Side-chain changes in a minibinder against bacterial glutaredoxin

A cysteine stands out at this site on bacterial glutaredoxin, at the point where a loop bearing phenylalanine, proline and methionine runs into a helix. The binder is a 93-residue miniprotein. Its structures and binding outcomes are all predictions, with no affinity measurement behind them.

Target sequence: MNPTHQKIEGILGQNKVVLFMKGTQQFPMCGFSARACAILQDIGVQFHDVNVLDDEEIRSGIKEYGNWPTIPQLYINKQLVGGSDIMMEMYQSGELQDLLKA

Starting binder: GSSKKALYPRVIIFKNKNGKILATPGFAIVPESMTEEEVEELIREKNKKYLKEKGIEEFDVVVEKMENMRELLKRMVELEKILGKEGMLKFED

Predicted structure:
């Protein structure tokens, strides 16, 4: 129904691992997005980055869609995993790496 | 040639004129051949609009080369602890 949510679902349907972020994985534009990217890149997983600074509808819509108030947001198999702090905690425990293998 | 190219992460540190860290660190993945000055210019250009919106117009950019993403993460965590202790501004949504 909501066109922005339909667009987000399309992205999530085409990509197993998606990071909604500020900037790109080569040039993240905020420290929280940078840390999220650095974690995924250290693990070595391929992921699709969505630069919300290029699309204001996605920037605001992803917060509503995920019921999560901040950027970045990591999705795996269409499920919100969390933002930068949760990613760091899961990375340090090994849980994120395990989740990415499934 | 066209693949001159070990790409290395560079941590990006934003400081005020007193040397205090202003923000959570960033990074860029760039060719080893880029000088620190070239990386600084790239970062200033990429962040120009965002920094202006936040009112951060007088700042220094310090660039450090890291051997890999693991070392980059360690350095970013270290810098974030320094920032948190001083109550400095963060770039957040």
């Amino acid at each position: 129904m909501n066109p922005t949510h339909q667009k987000i679902e399309g992205i999530l349907g085409q990509n197993k691992v998606v990071l909604f972020m500020k900037g790109t994985q080569q040039f993240p534009m905020c420290g929280f997005s940078a840390r999220a990217c650095a974690i995924l890149q250290d693990i070595g997983v391929q992921f699709h980055d969505v630069n919300v600074l290029d699309d204001e509808e996605i920037r605001s819509g992803i917060k509503e869609y995920g019921n999560w108030p901040t950027i970045p947001q990591l999705y795996i198999n269409k499920q919100l995993v969390g933002g930068s702090d949760i990613m760091m905690e899961m990375y340090q425990s090994g849980e994120l790496q395990d989740l990415l293998k499934a | 040639g066209s693949s001159k190219k070990a790409l290395y992460p560079r941590v990006i540190i934003f400081k005020n004129k007193n040397g205090k860290i202003l923000a959570t660190p960033g990074f860029a993945i760039v060719p080893e051949s880029m000088t620190e000055e070239e990386v600084e210019e790239l970062i200033r250009e990429k962040n120009k609009k965002y920094l202006k919106e936040k009112g951060i117009e007088e700042f220094d950019v310090v660039v450090e080369k890291m051997e890999n993403m693991r070392e980059l993460l360690k350095r970013m965590v270290e810098l974030e602890k320094i920032l948190g202790k001083e109550g400095m501004l963060k770039f957040e949504d």

Each trial changes the parent sequence, meaning the best binder so far, and a change is carried forward only where stated.

We begin with Asn47→Leu/Leu73→Phe. Asn47, in helix 1, grazes target Met29, and Leu73, in helix 2, rests against target Ala38, Ile39 and Tyr91. The pair presumably makes the binder far inferior to the parent sequence. No reliable pose emerges. The ring may be too bulky, but the two effects cannot be separated.

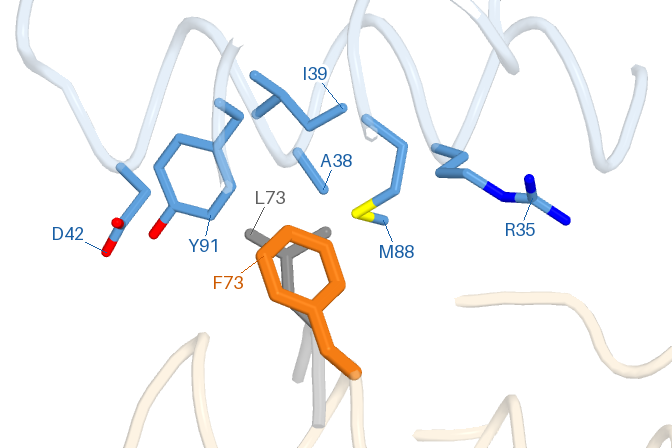
Leu73→Phe near target Ala38, Ile39 and Tyr91, with the old side chain gray, the new one orange and the target's residues blue. Here and below, any dashes link polar atoms that lie close in one sampled model; the text counts only contacts that most of the models share.

Here Tyr50→Ser is examined, at a helix 1 position that brushes target Lys22 and Met29. Predicted binding is greatly diminished. The binder cannot be placed with confidence, suggesting that the ring supports more than its light contacts imply.

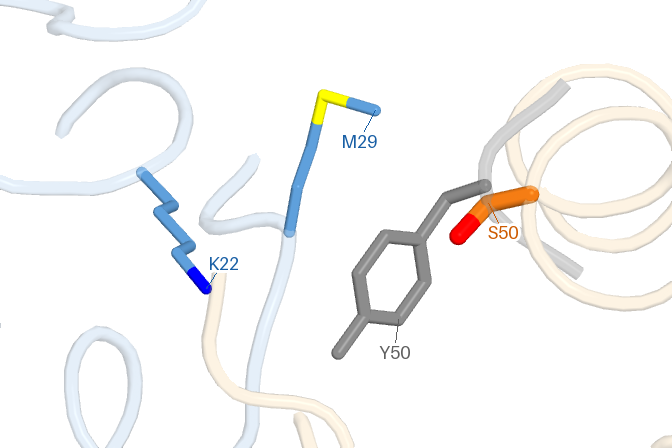
Tyr50→Ser, overlaid on the parent's pose, beside target Lys22 and Met29.

Ile29→Val/Arg70→Asn alters a strand 2 residue whose backbone hydrogen-bonds to that of target Gln26, and a helix 2 arginine salt-bridged to target Asp42. Under these changes, modelled binding is worse. The pose is uncertain; losing the positive charge is one possible cause.

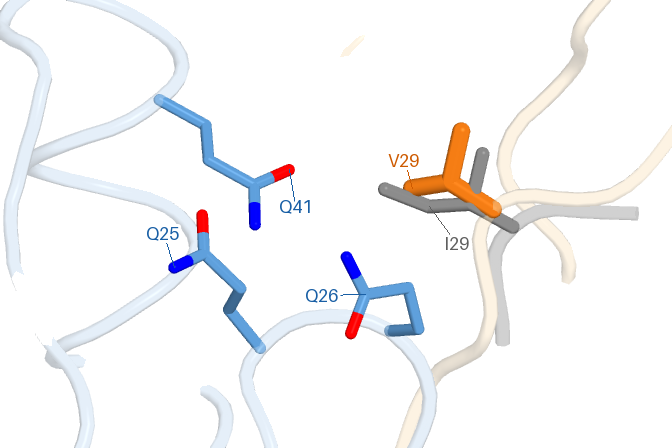
Ile29→Val with target Gln25, Gln26 and Gln41.

Leu89→Lys falls in helix 3, where the leucine has no lasting target contact. This form is predicted to grip much more tightly and becomes the parent sequence. The lysine has no steady partner either, but binder Met88 gains packing against target Phe32, and binder Ile29 a backbone hydrogen bond to target Gln26. The benefit seems indirect, perhaps because a water-loving residue helps the helix settle.

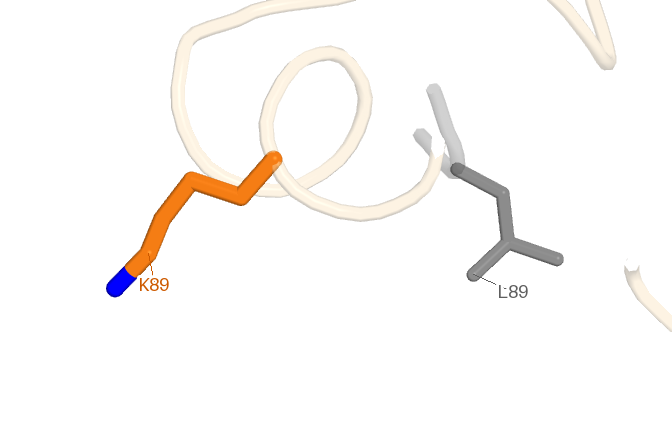
Leu89→Lys, with the binders overlaid and no target residue close enough to draw.

Consider Thr24→Tyr/Phe91→Trp. Thr24, in strand 2, touches target Gly31 and hydrogen-bonds to its backbone; Phe91, in helix 3, skims target Cys30 and Phe32. The pair is expected to make binding inferior. Tyr24 still meets the glycine and Trp91 lies against the cysteine, but the bonds to target Gly31 and Gln26 disappear. Added bulk apparently does not repay them.

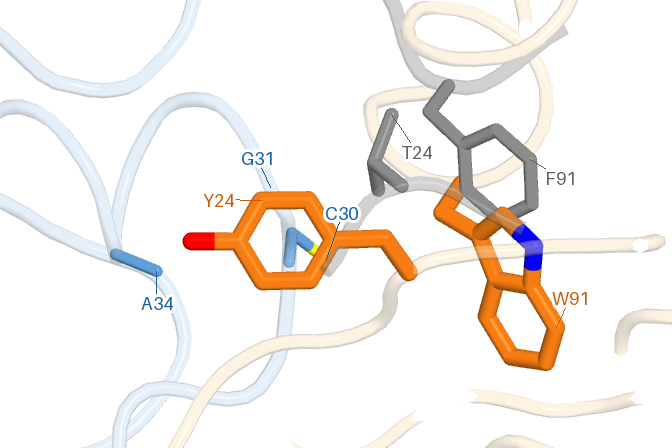
Thr24→Tyr/Phe91→Trp around target Cys30, Gly31 and Ala34.

Next, Met88→Glu replaces the binder's helix 3 methionine that leans on target Phe32. Computed binding is sharply diminished. The glutamate finds no steady contact, and the bond to target Gln26 is lost. A carboxylate is probably a poor substitute for a greasy chain beside an aromatic ring.

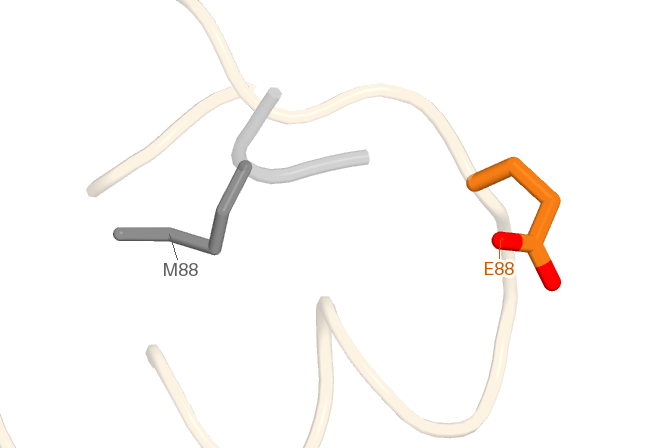
Binder Met88→Glu in overlay, with no target residue within drawing range.

In Phe14→Trp/Leu73→Tyr, the strand 1 phenylalanine starts against target Cys30, and the leucine against target Ile39 and Tyr91. Under this pair, predicted binding is far worse. No dependable pose is found. Both variants with a ring at binder position 73 behave this way, which hints at crowding, though neither isolates it.

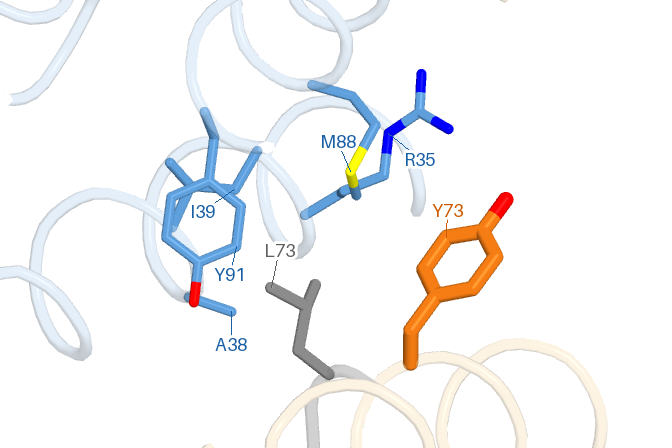
Leu73→Tyr among target Arg35, Ala38, Ile39 and Tyr91.

Glu80→Gln neutralizes the helix 2 residue that forms a salt bridge with target Arg35. This form is modelled to grip less tightly. Glutamine hydrogen-bonds to the backbone of target Gly31 instead, which is likely worth less than the charge pair.

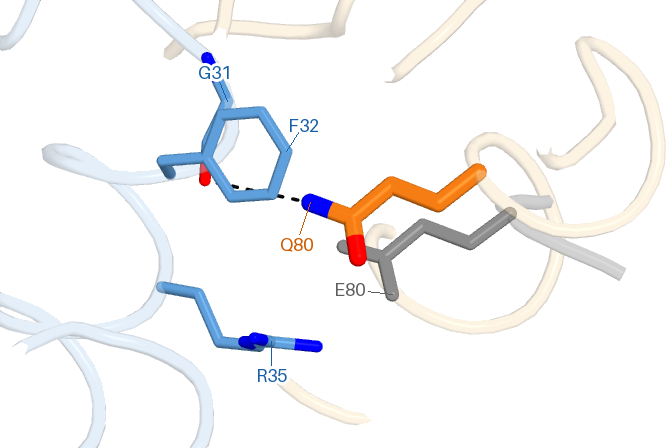
Glu80→Gln with target Gly31, Phe32 and Arg35.

Glu80→Arg reverses the charge of the same partner of target Arg35. It presumably makes the binder far inferior to the parent sequence. The new arginine reaches target Phe32 but lies close to target Arg35. The order of negative, neutral, then positive points to electrostatics as the cause.

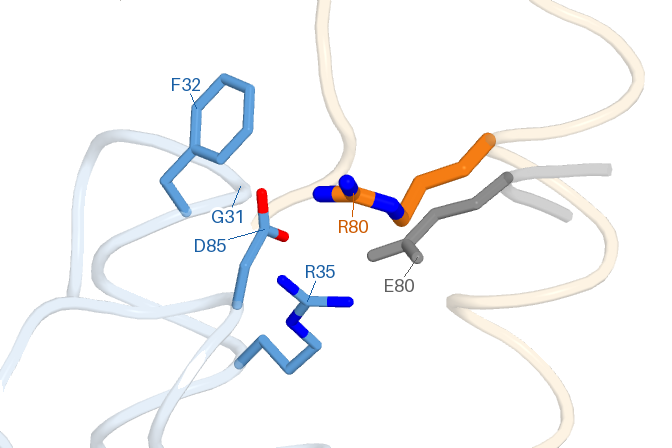
Glu80→Arg with target Phe32, Arg35 and Asp85.

Here Phe14→Gln is examined, exchanging the ring that contacts target Cys30 for an amide. Predicted binding is diminished. Glutamine holds no steady contact, and although new hydrogen bonds form elsewhere, links to target Gln26 and Phe27 and a salt bridge to target Lys22 go. The position seems to prefer a large nonpolar group.

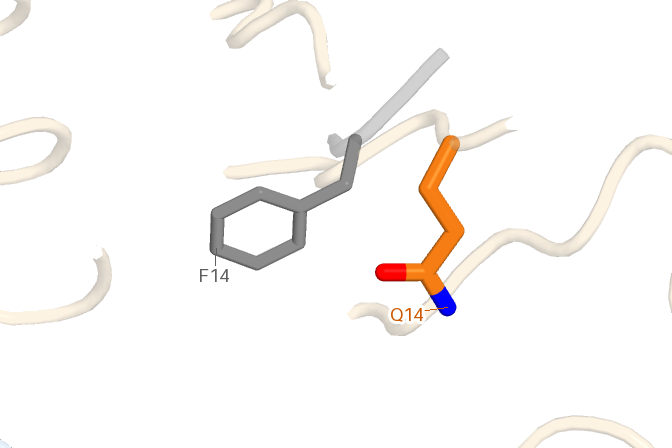
Phe14→Gln in overlay, with no target residue near enough to show.

Phe91→Ser removes the binder ring that lightly touches target Cys30 and Phe32. Under this change, computed binding is worse. Serine only grazes target Phe32, binder Met88 leaves that residue, and the bond to target Gln26 goes. The ring may help position its neighbours.

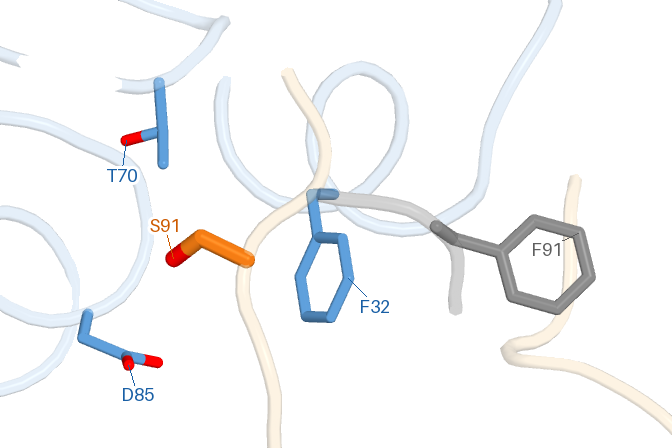
Phe91→Ser in overlay, near target Phe32, Thr70 and Asp85.

Phe14→Trp, now alone, enlarges the ring against target Cys30. This form is predicted to grip more tightly and is carried forward. Tryptophan keeps the contact, while binder Asn47 gains a hydrogen bond to the cysteine's backbone, possibly reflecting a snugger fit. The earlier paired result therefore points toward Leu73→Tyr as the harmful change.

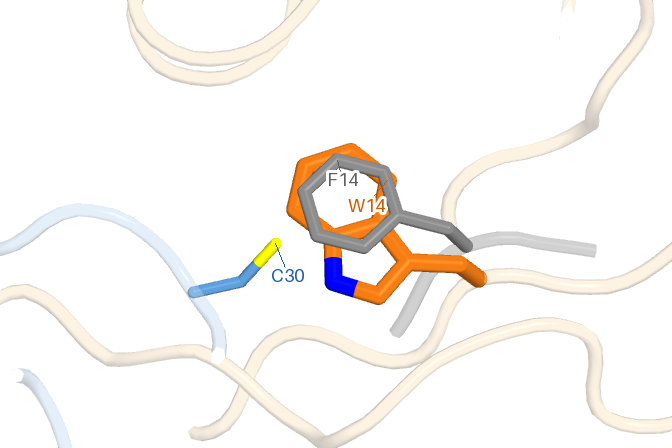
Phe14→Trp beside target Cys30.

In Leu42→Lys/Arg70→Lys, the helix 1 leucine touches target Phe27, while the arginine lies against target Asp42 and makes a backbone hydrogen bond with it. The expected result is a far inferior binder. Lys42 still meets the ring, Lys70 merely brushes target Asp42 and Tyr91, and binder Trp14 and Asn47 both lose target Cys30. A charge in a nonpolar patch may add to the cost.

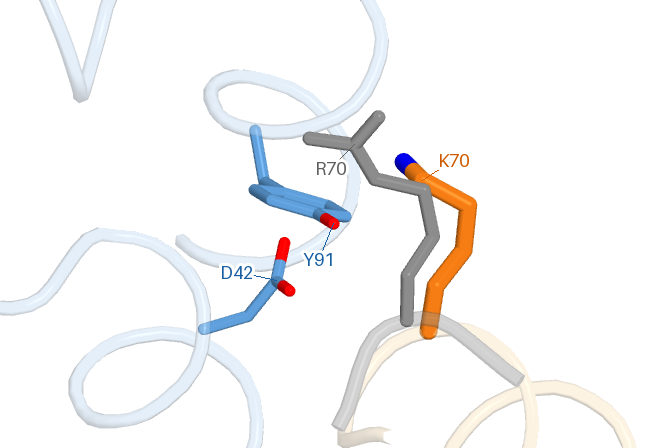
Arg70→Lys, from the paired change, with target Asp42 and Tyr91.

Arg70→Lys is then examined by itself, again opposite target Asp42. Modelled binding is diminished. Lysine forms a salt bridge there but lacks the backbone hydrogen bond, so charge alone seems not to replace arginine. The milder loss suggests that Leu42→Lys contributes to the preceding result.

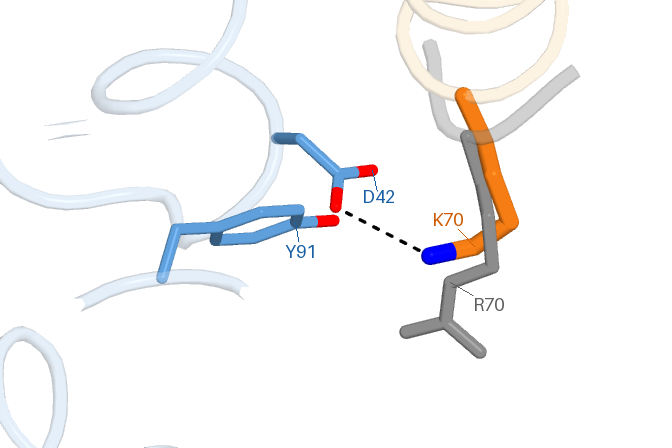
Arg70→Lys alone, with target Asp42 and Tyr91.

Arg10→Tyr changes a strand 1 residue with no stable target contact. Under it, predicted binding is worse. Tyrosine meets target Phe27 and bonds to the backbone of target Pro28, but binder Trp14 and Thr24 lose target Cys30 and Gly31. The contacts alone do not explain the net loss.

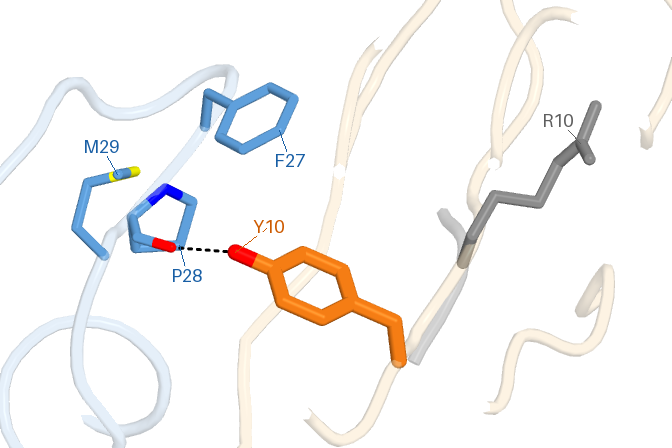
Arg10→Tyr in overlay, beside target Phe27, Pro28 and Met29.

Glu40→Lys/Met76→Leu combines a helix 1 position lacking steady contact with a helix 2 methionine lying on target Ala34 and Arg35. This form is computed to grip more tightly and becomes the parent sequence. Lys40 has no steady partner and Leu76 keeps only the alanine. Elsewhere, contacts with target Pro28 and Leu53 appear as others with target Cys30 and Gly31 vanish. The cause is unclear, and neither change can take sole credit.

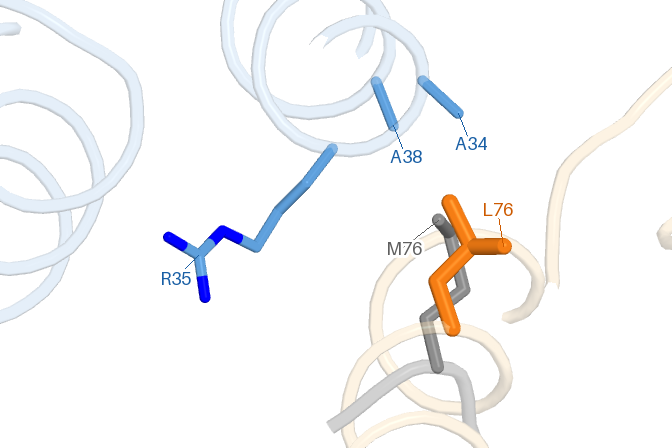
Met76→Leu with target Ala34, Arg35 and Ala38.

Now take Met69→Val/Asp93→Gly. Met69, in helix 2, covers target Ala38, Gln41 and Asp42, and the terminal Asp93 forms salt bridges with target Lys22, Arg59 and Lys63. The pair presumably makes the binder far inferior. Valine keeps the same partners, whereas glycine offers only a backbone hydrogen bond to target Arg59, making the lost bridges the likelier cause.

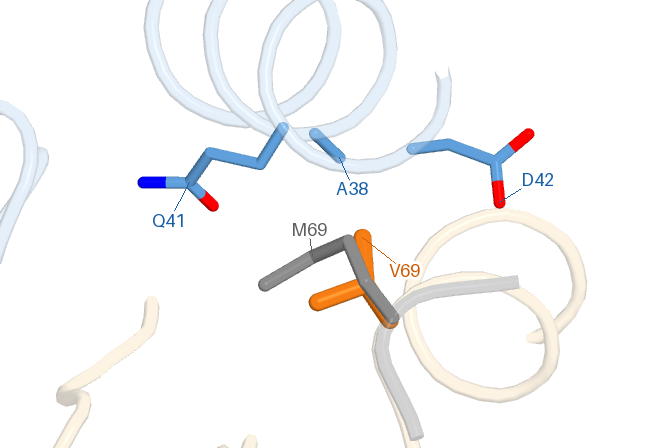
Met69→Val with target Ala38, Gln41 and Asp42.

Here Phe27→Ile/Asp93→Pro is examined, changing that aspartate and the binder's strand 2 ring, which spans target Pro28, Ala34, Cys37 and Ala38. Predicted binding is greatly diminished. Isoleucine reaches only target Pro28 and Ala34. Proline touches target Leu53 and makes backbone hydrogen bonds in place of the salt bridges. Reduced packing and lost charge may both matter.

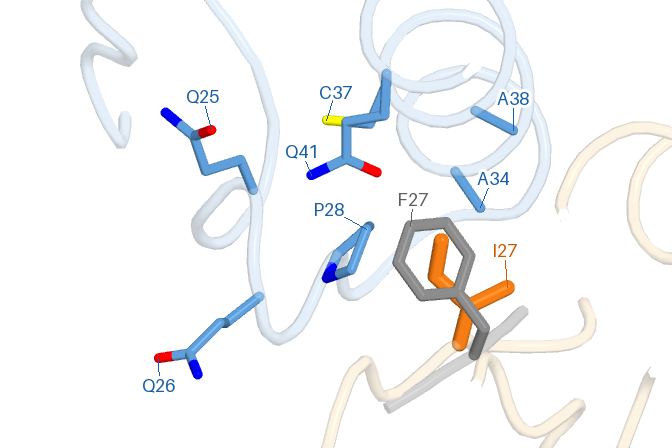
Binder Phe27→Ile among target Pro28, Ala34, Cys37 and Ala38.

Asn47→Met changes the helix 1 amide that just reaches target Met29. This form is expected to grip more tightly and is kept. Methionine settles against target Phe27 and Met29; binder Ile43 joins it at the ring as binder Val30 and Leu42 leave, and binder Tyr50 hydrogen-bonds to target Lys22. A flexible nonpolar chain plausibly suits this greasy loop.

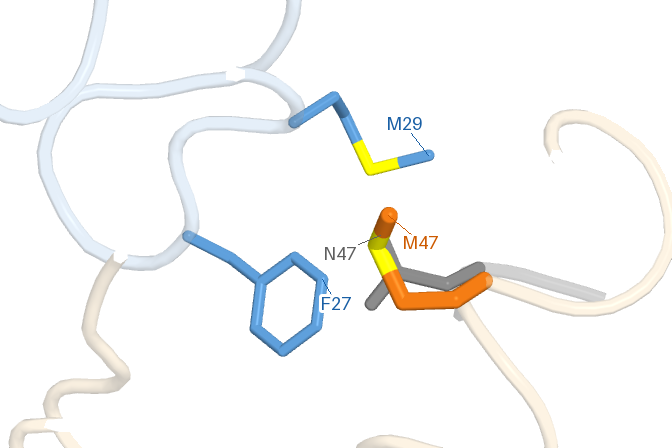
Asn47→Met beside target Phe27 and Met29.

The best design carries Phe14→Trp/Glu40→Lys/Asn47→Met/Met76→Leu/Leu89→Lys. It has a confidently modelled interface and is predicted to bind far better than the start.

Final binder: GSSKKALYPRVIIWKNKNGKILATPGFAIVPESMTEEEVKELIREKMKKYLKEKGIEEFDVVVEKMENMRELLKRLVELEKILGKEGMKKFED

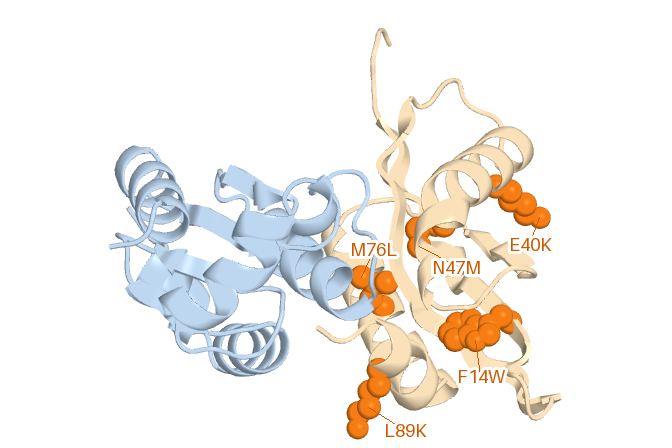
The whole final complex, with the target pale blue, the binder pale orange and the side chains that differ from the start as orange spheres.

Against this target, the predictions favor a nonpolar centre. Binder Phe27, Met69 and Leu73 cover the helix around target Ala38, binder Met47 meets target Phe27 and Met29, and binder Met88 meets target Phe32, while binder Ile29 pairs backbones with target Gln26. They also favor aromatic rings at binder positions 14, 50 and 91, and lysine over leucine at 89, even where direct contact is light or absent.

Around that centre, they favor matched charges: binder Glu80 for target Arg35, binder Arg70 for target Asp42, and probably binder Asp93 for target Lys22, Arg59 and Lys63. On the binder, they argue against glutamate at 88, a neutral or positive residue at 80 and lysine at 70, and, less directly, against rings at 73, lysine at 42 and loss of the terminal aspartate.